# Variants of a minibinder against an Rrf2 family regulator

The target was an Rrf2 family transcriptional regulator from the Chryseobacterium group.

Target sequence: MLIFSHTCQYAIKACIVLATEKRKVGIIDISEVIGTPTAFTSKILQQLTKKQLISSGKGKGGGFYLSDEQFESLTIKDIYENFEGKEVLTSCLLGLKQCSGENPCPIHHLAIAVRENVLIMFQYKIKDLKDLGSVMQMMAVPSDL

Starting binder sequence: RYPRRFAGMTAAELKAFLEATPGARLGRQIYSLFIDDDDEDDDFADLSDDQILELLIEALDFAQHEYGTLN

The two are predicted to dock like this:
Amino acid sequence: MLIFSHTCQYAIKACIVLATEKRKVGIIDISEVIGTPTAFTSKILQQLTKKQLISSGKGKGGGFYLSDEQFESLTIKDIYENFEGKEVLTSCLLGLKQCSGENPCPIHHLAIAVRENVLIMFQYKIKDLKDLGSVMQMMAVPSDL
Amino acid sequence: RYPRRFAGMTAAELKAFLEATPGARLGRQIYSLFIDDDDEDDDFADLSDDQILELLIEALDFAQHEYGTLN
């Protein structure tokens, strides 16, 4: 239903954790915050690491982090394209390959306005999202302690 | 605790099921993260293929429980 696949949603949430903590974070802590099995979380973050969008520590007791450059540059678009590909942002909403400004489908002009707002959102850096601390609180498992 | 729908399946059986199932995009993404990932890290370097398969199955069962579908 949403623009983001569930995998992409977890990836964005994990990157918010990394941007908020500004330090190496262990896989168990990330998994507890975003609410996914540890192995699933690790595979998501490994894929982001493979694309050099985030960094991992080597060896036992490793973790994940944003380097200074990654912290300054990581966007919602970068995460989205890693999981959904680049074509989703430019494809016709009806799936018509001939759809263009010169050969529009019935909803082409409506889709332009929607796509423009999505592209604006996609250019936001993770570090610049408003209320980042509030999002962290929303993701945290309610304390029963 | 959630249902173990995929327990006991091989990687090949899972691949065939996910490819034959319309709208199983989430399931195929999860499969690829565990099976098609060529970039091994230290957390998974010591695991056998059977151990990786069990982790994949756990992730698929989680997703089906959480969202009611692998779509």
């Amino acid at each position: 239903m949403l623009i983001f696949s569930h995998t992409c949603q977890y990836a964005i949430k994990a990157c918010i954790v990394l941007a908020t903590e500004k330090r190496k974070v262990g896989i168990i802590d990330i998994s507890e915050v975003i609410g996914t099995p540890t192995a699933f979380t690790s595979k998501i973050l490994q894929q982001l690491t493979k694309k050099q969008l985030i960094s991992s520590g080597k060896g036992k007791g490793g973790g994940f982090y944003l380097s200074d450059e990654q912290f300054e540059s990581l966007t919602i678009k970068d995460i989205y394209e890693n999981f959904e590909g680049k074509e989703v942002l430019t494809s016709c909403l009806l799936g018509l390959k001939q759809c263009s400004g010169e050969n529009p489908c019935p909803i082409h002009h409506l889709a332009i306005a929607v796509r423009e707002n999505v592209l604006i959102m996609f250019q936001y850096k993770i570090k610049d999202l408003k209320d980042l601390g509030s999002v962290m609180q929303m993701m945290a498992v309610p304390s029963d302690l | 605790r959630y249902p173990r729908r995929f327990a006991g399946m091989t990687a090949a059986e899972l691949k065939a099921f996910l490819e034959a199932t319309p709208g199983a995009r989430l399931g195929r993404q999860i499969y690829s993260l565990f099976i098609d990932d060529d970039d091994e890290d230290d957390d998974f370097a010591d695991l056998s293929d059977d151990q990786i398969l069990e982790l994949l199955i756990e992730a698929l069962d989680f997703a089906q429980h959480e969202y009611g579908t692998l779509n």

All structures and binding outcomes described here were computed, not measured.

## Trial 1: L33Q

In silico, the L33Q variant's affinity declined relative to the starting design. L33, in the binder's second helix, had rested against target F40 and Q47, and the variant yielded no reliable complex. A polar amide was probably a poor substitute for leucine beside an aromatic ring. The starting sequence remained the working design.

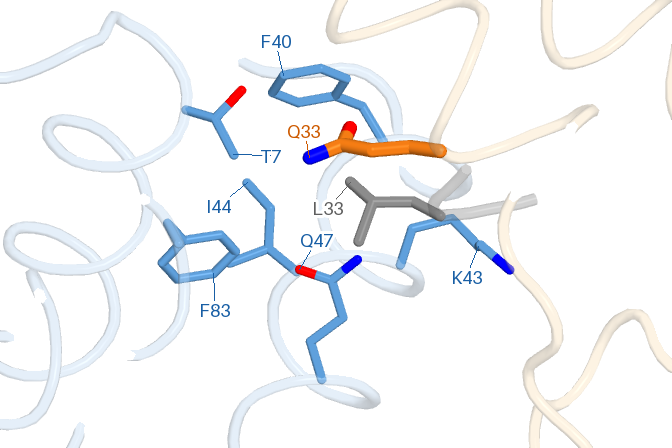
L33Q near target F40, K43 and Q47, with the old side chain in gray, the new one in orange and target residues in blue. Only one of the repeated predictions is pictured each time, with dashes for its possible hydrogen bonds; the text counts only contacts that most of the models share.

## Trial 2: R25K and F34L

The R25K/F34L variant was predicted to lose affinity and was set aside. In binder helix 2, R25 had formed a salt bridge with target E84, while F34 had covered target A39, F40 and K43. Lysine kept the charge and leucine the hydrophobicity, yet the binder could not be placed with confidence. Shorter reach at either position may have been responsible.

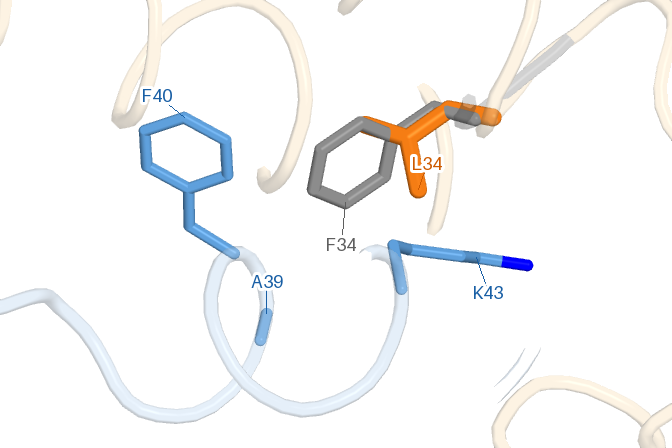
F34L beside target A39, F40 and K43, with the variant laid onto the earlier design's pose.

## Trial 3: Q29H and F34M

Under Q29H and F34M, predicted affinity went down, and neither was kept. Binder Q29, also in helix 2, had hydrogen-bonded to target T7. Histidine put a rigid ring in place of that amide, while methionine removed the ring facing target F40. No dependable pose emerged to show which change mattered.

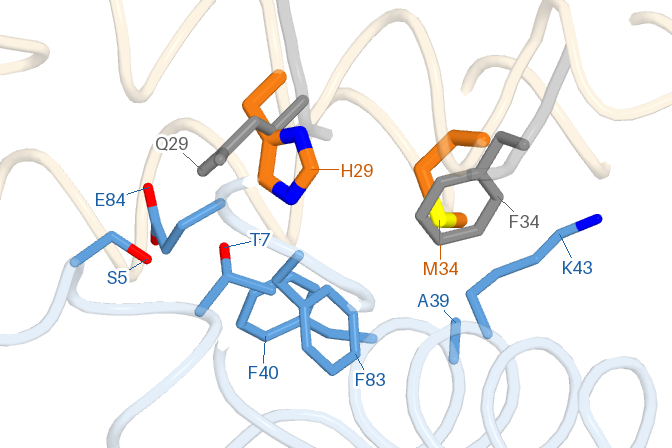
Q29H and F34M among target T7, A39, F40, K43 and E84.

## Trial 4: Q29E and L55A

The Q29E/L55A variant's computed affinity was on par with that of the working design, which stayed unchanged. Glutamate, similar in shape to glutamine, preserved the hydrogen bond to target T7. In binder helix 3, alanine barely reached target A39, where L55 had packed. A new hydrogen bond from binder D43 to target S42 may have offset that loss.

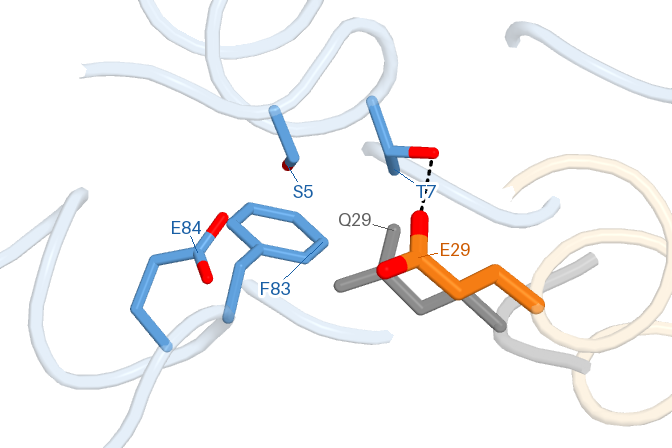
Q29E beside target S5, T7, F83 and E84.

## Trial 5: F34Q

The F34Q variant was expected to lose affinity and was dropped. With an amide replacing the phenyl ring that had lain against target A39, F40 and K43, no convincing complex formed. This single mutation suggested that the patch needed a large nonpolar partner.

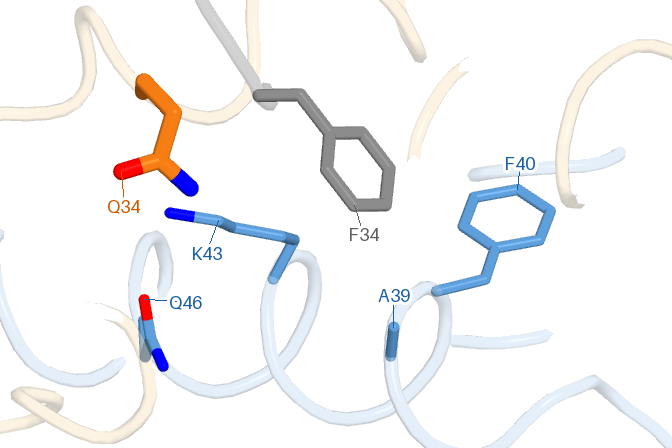
F34Q near target A39, F40, K43 and Q46, with the variant superimposed on the earlier design's pose.

## Trial 6: F62W

Under F62W, modelled affinity went up sharply, and the variant became the working design. In binder helix 3, tryptophan retained phenylalanine's contacts with target Y10, T36, P37 and F40, though not G35. The broader indole plausibly filled this aromatic and proline-lined site better.

Elsewhere, binder R25 gained packing against target S5, binder Q29 a hydrogen bond to target E84, and binder N71 a backbone hydrogen bond to target H6. Binder D39 and A59 lost their packing against target K50 and F40, respectively.

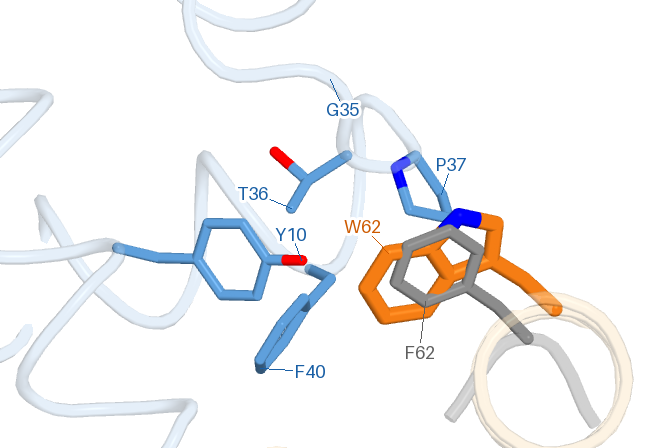
F62W against target Y10, G35, T36, P37 and F40.

## Trial 7: F44D and E66A

In silico, the F44D/E66A variant's affinity fell below that of the working design, and it was discarded. Binder loop residue F44 had lain across target A39, S42 and K43, whereas aspartate made no lasting contact. Binder E66 had only grazed target S143, so the lost ring seemed the likelier cause, although neither mutation was tested alone.

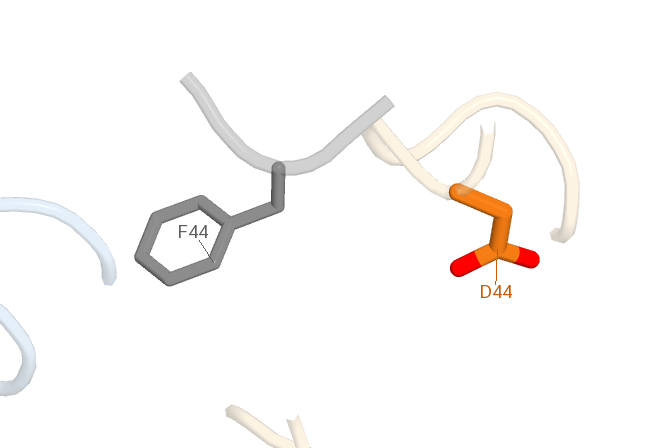
F44D, with the old binder laid onto the new pose and no target residue close enough to be drawn.

## Trial 8: L33Y and A59T

The L33Y/A59T variant was predicted to lose affinity and was not retained. Tyrosine kept leucine's contacts with target F40 and K43, reached T7 and Q47, and added a backbone hydrogen bond to K43. Threonine also settled against target F40.

However, binder F34 lost its packing on target F40, and the contacts of binder R25 with target S5 and binder Q29 with target E84 disappeared. Added bulk around F40 may have displaced more valuable interactions.

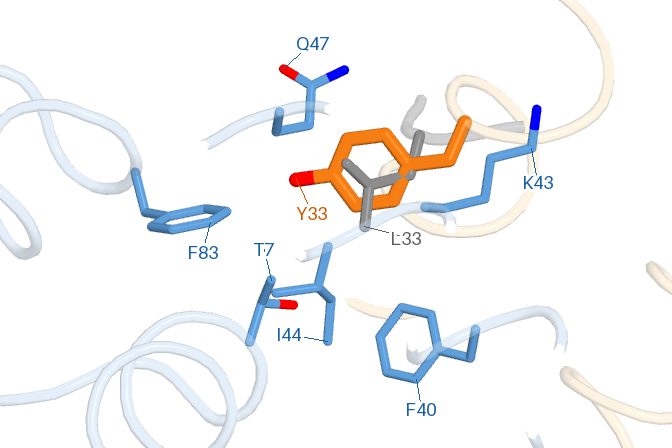
L33Y among target T7, F40, K43 and Q47.

## Trial 9: L26V and Q29I

Under L26V and Q29I, predicted affinity dropped steeply, and both were rejected. In binder helix 2, L26 had touched target H6, and Q29 had hydrogen-bonded to target S5, T7 and E84. The variant had no trustworthy pose. Isoleucine's inability to make those bonds, valine's shorter reach and the low helix preference of β-branched residues could all have contributed.

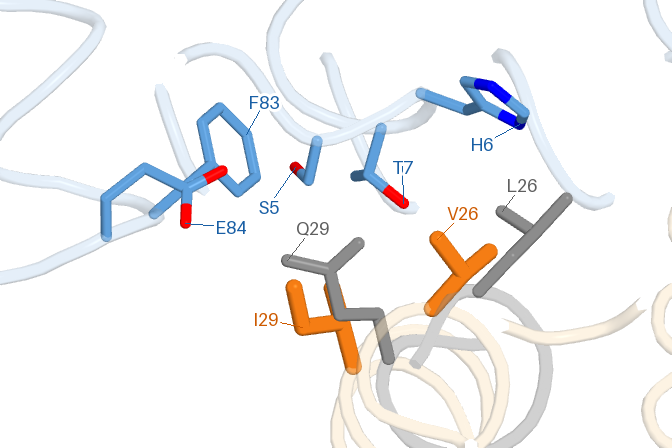
L26V and Q29I near target S5, H6, T7 and E84.

## Trial 10: E58D and E66R

The E58D/E66R variant's computed affinity improved over the working design, which it replaced. Both positions lay in binder helix 3. D58 brushed target P37, where E58 had made no stable contact, and R66 grazed target Y10 instead of S143. Such marginal contacts did not explain the gain.

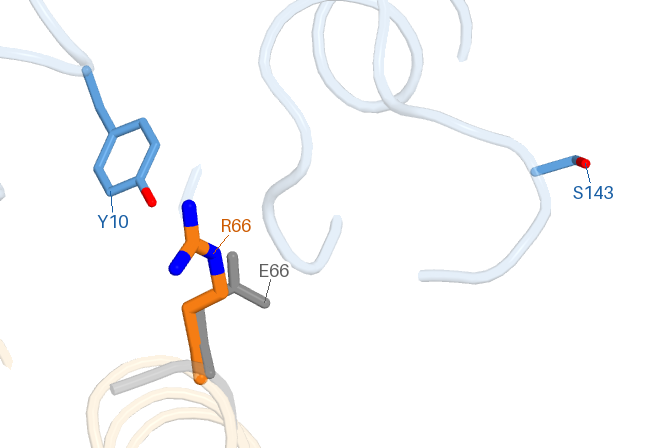
E66R near target Y10 and S143.

## Trial 11: R25Y and F34W

The R25Y/F34W variant was expected to lose much of its affinity and was set aside. Tyrosine forfeited the salt bridge to target E84 and found no other steady partner. Tryptophan kept target A39 and K43 but lost F40, suggesting that a larger ring fitted poorly here. Binder Q29 also stopped packing against target T7, and a new hydrogen bond from binder D43 to target Q46 did not make up the difference.

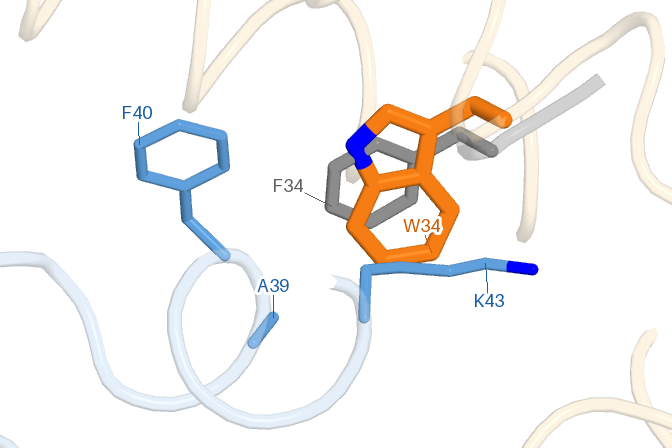
F34W beside target A39, F40 and K43.

## Trial 12: L26K and D37N

Under L26K and D37N, modelled affinity went far down, leaving the working design unchanged. Lysine put a charge where leucine had met target H6, and asparagine removed the binder loop charge that had paired with target K50. Without a credible complex, this trial could not separate the two effects.

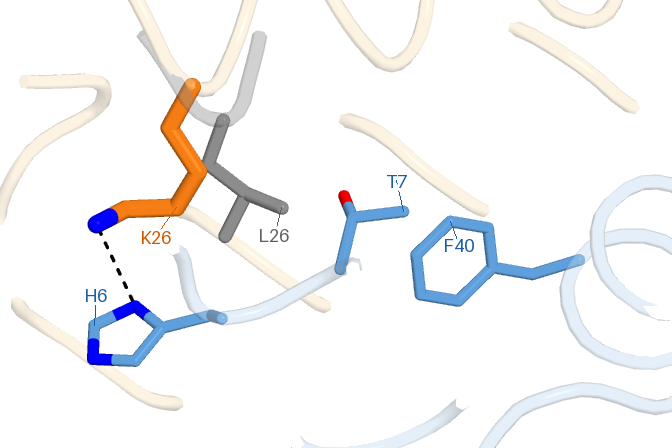
L26K near target H6, T7 and F40.

## Trial 13: L26F and S32R

In silico, the L26F/S32R variant's affinity improved, and both mutations entered the working design. Leucine had packed only against target H6, whereas phenylalanine also reached T7, Y10 and F40. Binder position 32 made no consistent target contact before or after. The new ring among the target's aromatic residues was therefore the likelier source of the gain, though it was not tested alone.

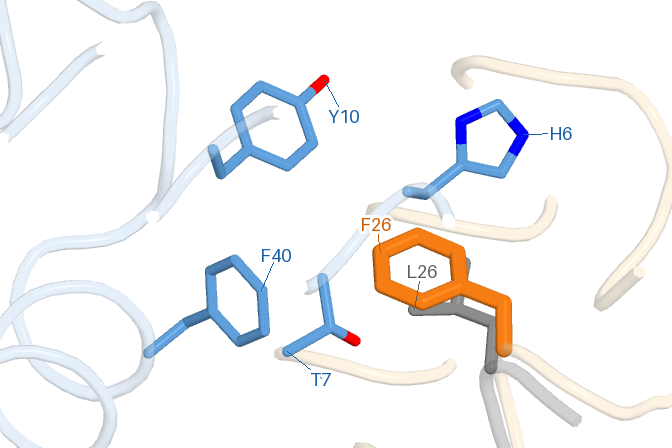
L26F against target H6, T7, Y10 and F40.

## Trial 14: D43T and W62L

The D43T/W62L variant was predicted to suffer a large loss of affinity and was discarded. Binder loop residue D43 had only skimmed target S42 and Q46, while binder W62 had spanned target Y10, T36, P37 and F40. No reliable pose remained. Given the effect of F62W, removal of the indole was the more probable cause.

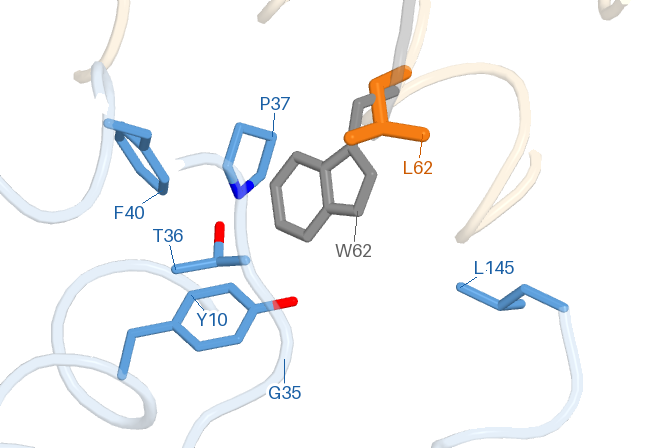
W62L beside target Y10, T36, P37 and F40.

## Trial 15: D38R

Under D38R, predicted affinity held steady, and the mutation was not adopted. This binder loop position exchanged a glancing contact with target K50 for one with K43. Binder D37 lost its salt bridge to target K50, while binder D43 gained packing and a hydrogen bond with target Q46. The loop apparently absorbed the charge reversal by trading contacts.

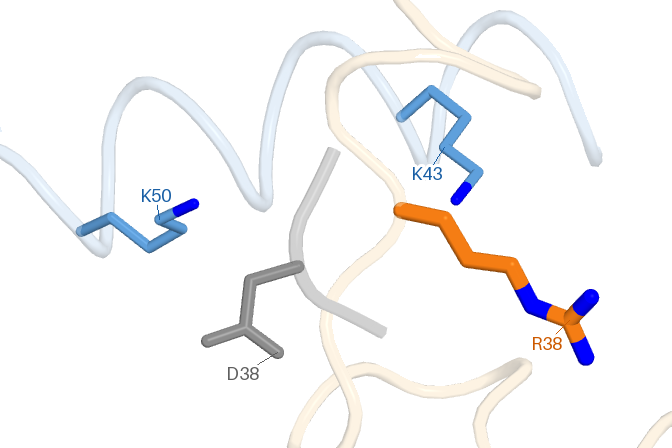
D38R near target K43 and K50.

## Trial 16: F26Y and D42Y

The F26Y/D42Y variant's computed affinity declined sharply, and the working design stood. Binder Y26 kept target H6, T7 and F40 but lost Y10, perhaps because the hydroxyl was hard to accommodate. In the binder loop, Y42 still met target Q46 but lacked aspartate's salt bridge to K43. The links from binder D37 to target K50 and binder N71 to target H6 also vanished. Either mutation could have driven the decline.

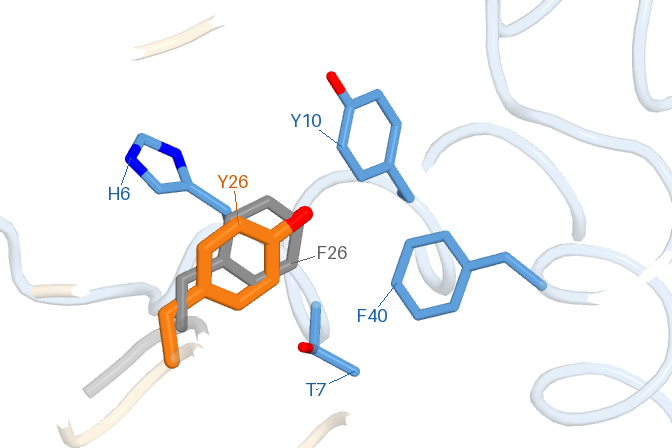
F26Y among target H6, T7, Y10 and F40.

## Trial 17: D37N and D42P

The D37N/D42P variant was expected to keep the working design's affinity and did not replace it. Binder position 37 lost its salt bridges to target K43 and K50. Position 42 lost its bridge to K43, with proline resting against target Q46 and G59. Binder D41 apparently compensated by pairing with target K43 and touching Q46. This tolerance of D37N suggested that L26K had been the costlier mutation in trial 12.

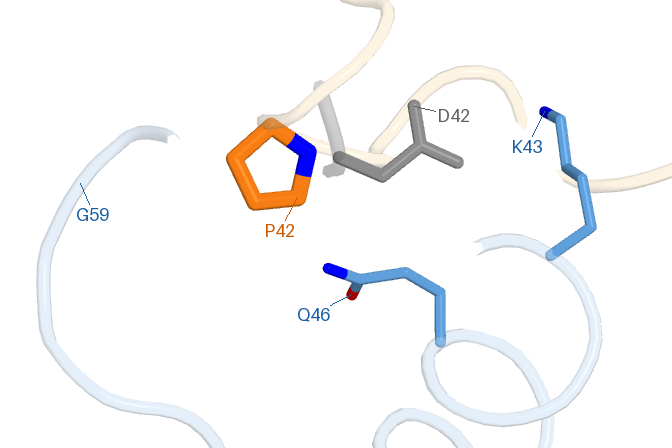
D42P near target K43, Q46 and G59.

## The final design

The best design by predicted affinity came from trial 13. It carried L26F, S32R, E58D, F62W and E66R, ranked far above the start, and had a confidently modelled interface.

Final binder sequence: RYPRRFAGMTAAELKAFLEATPGARFGRQIYRLFIDDDDEDDDFADLSDDQILELLIDALDWAQHRYGTLN

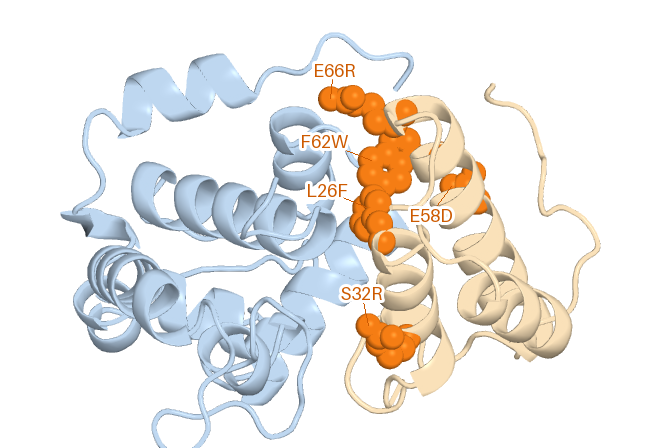
The final complex, with the target in pale blue, the binder in pale orange and side chains that differ from the start as orange spheres.

## What the target wanted from a binder

The predictions favored closely fitted nonpolar side chains around target F40. The clearest preference was tryptophan at binder position 62, against target Y10, T36, P37 and F40. Phenylalanine was favored at binder positions 26, 34 and 44 and leucine at 33, though much of that evidence came from paired mutations. Binder I30 and Y67 added packing but were never varied.

Among polar contacts, the predictions favored binder R25 opposite target E84, and glutamine or glutamate at binder position 29 for hydrogen bonding to target T7. The binder's acidic loop suited target K43 and K50, with some freedom in which aspartate supplied the charge.

The changes to avoid, by these predictions, were polar or charged replacements at the binder's nonpolar anchors, a smaller residue at 62, and indiscriminate bulk: variants with tyrosine at 26 or 33, or tryptophan at 34, all ranked lower.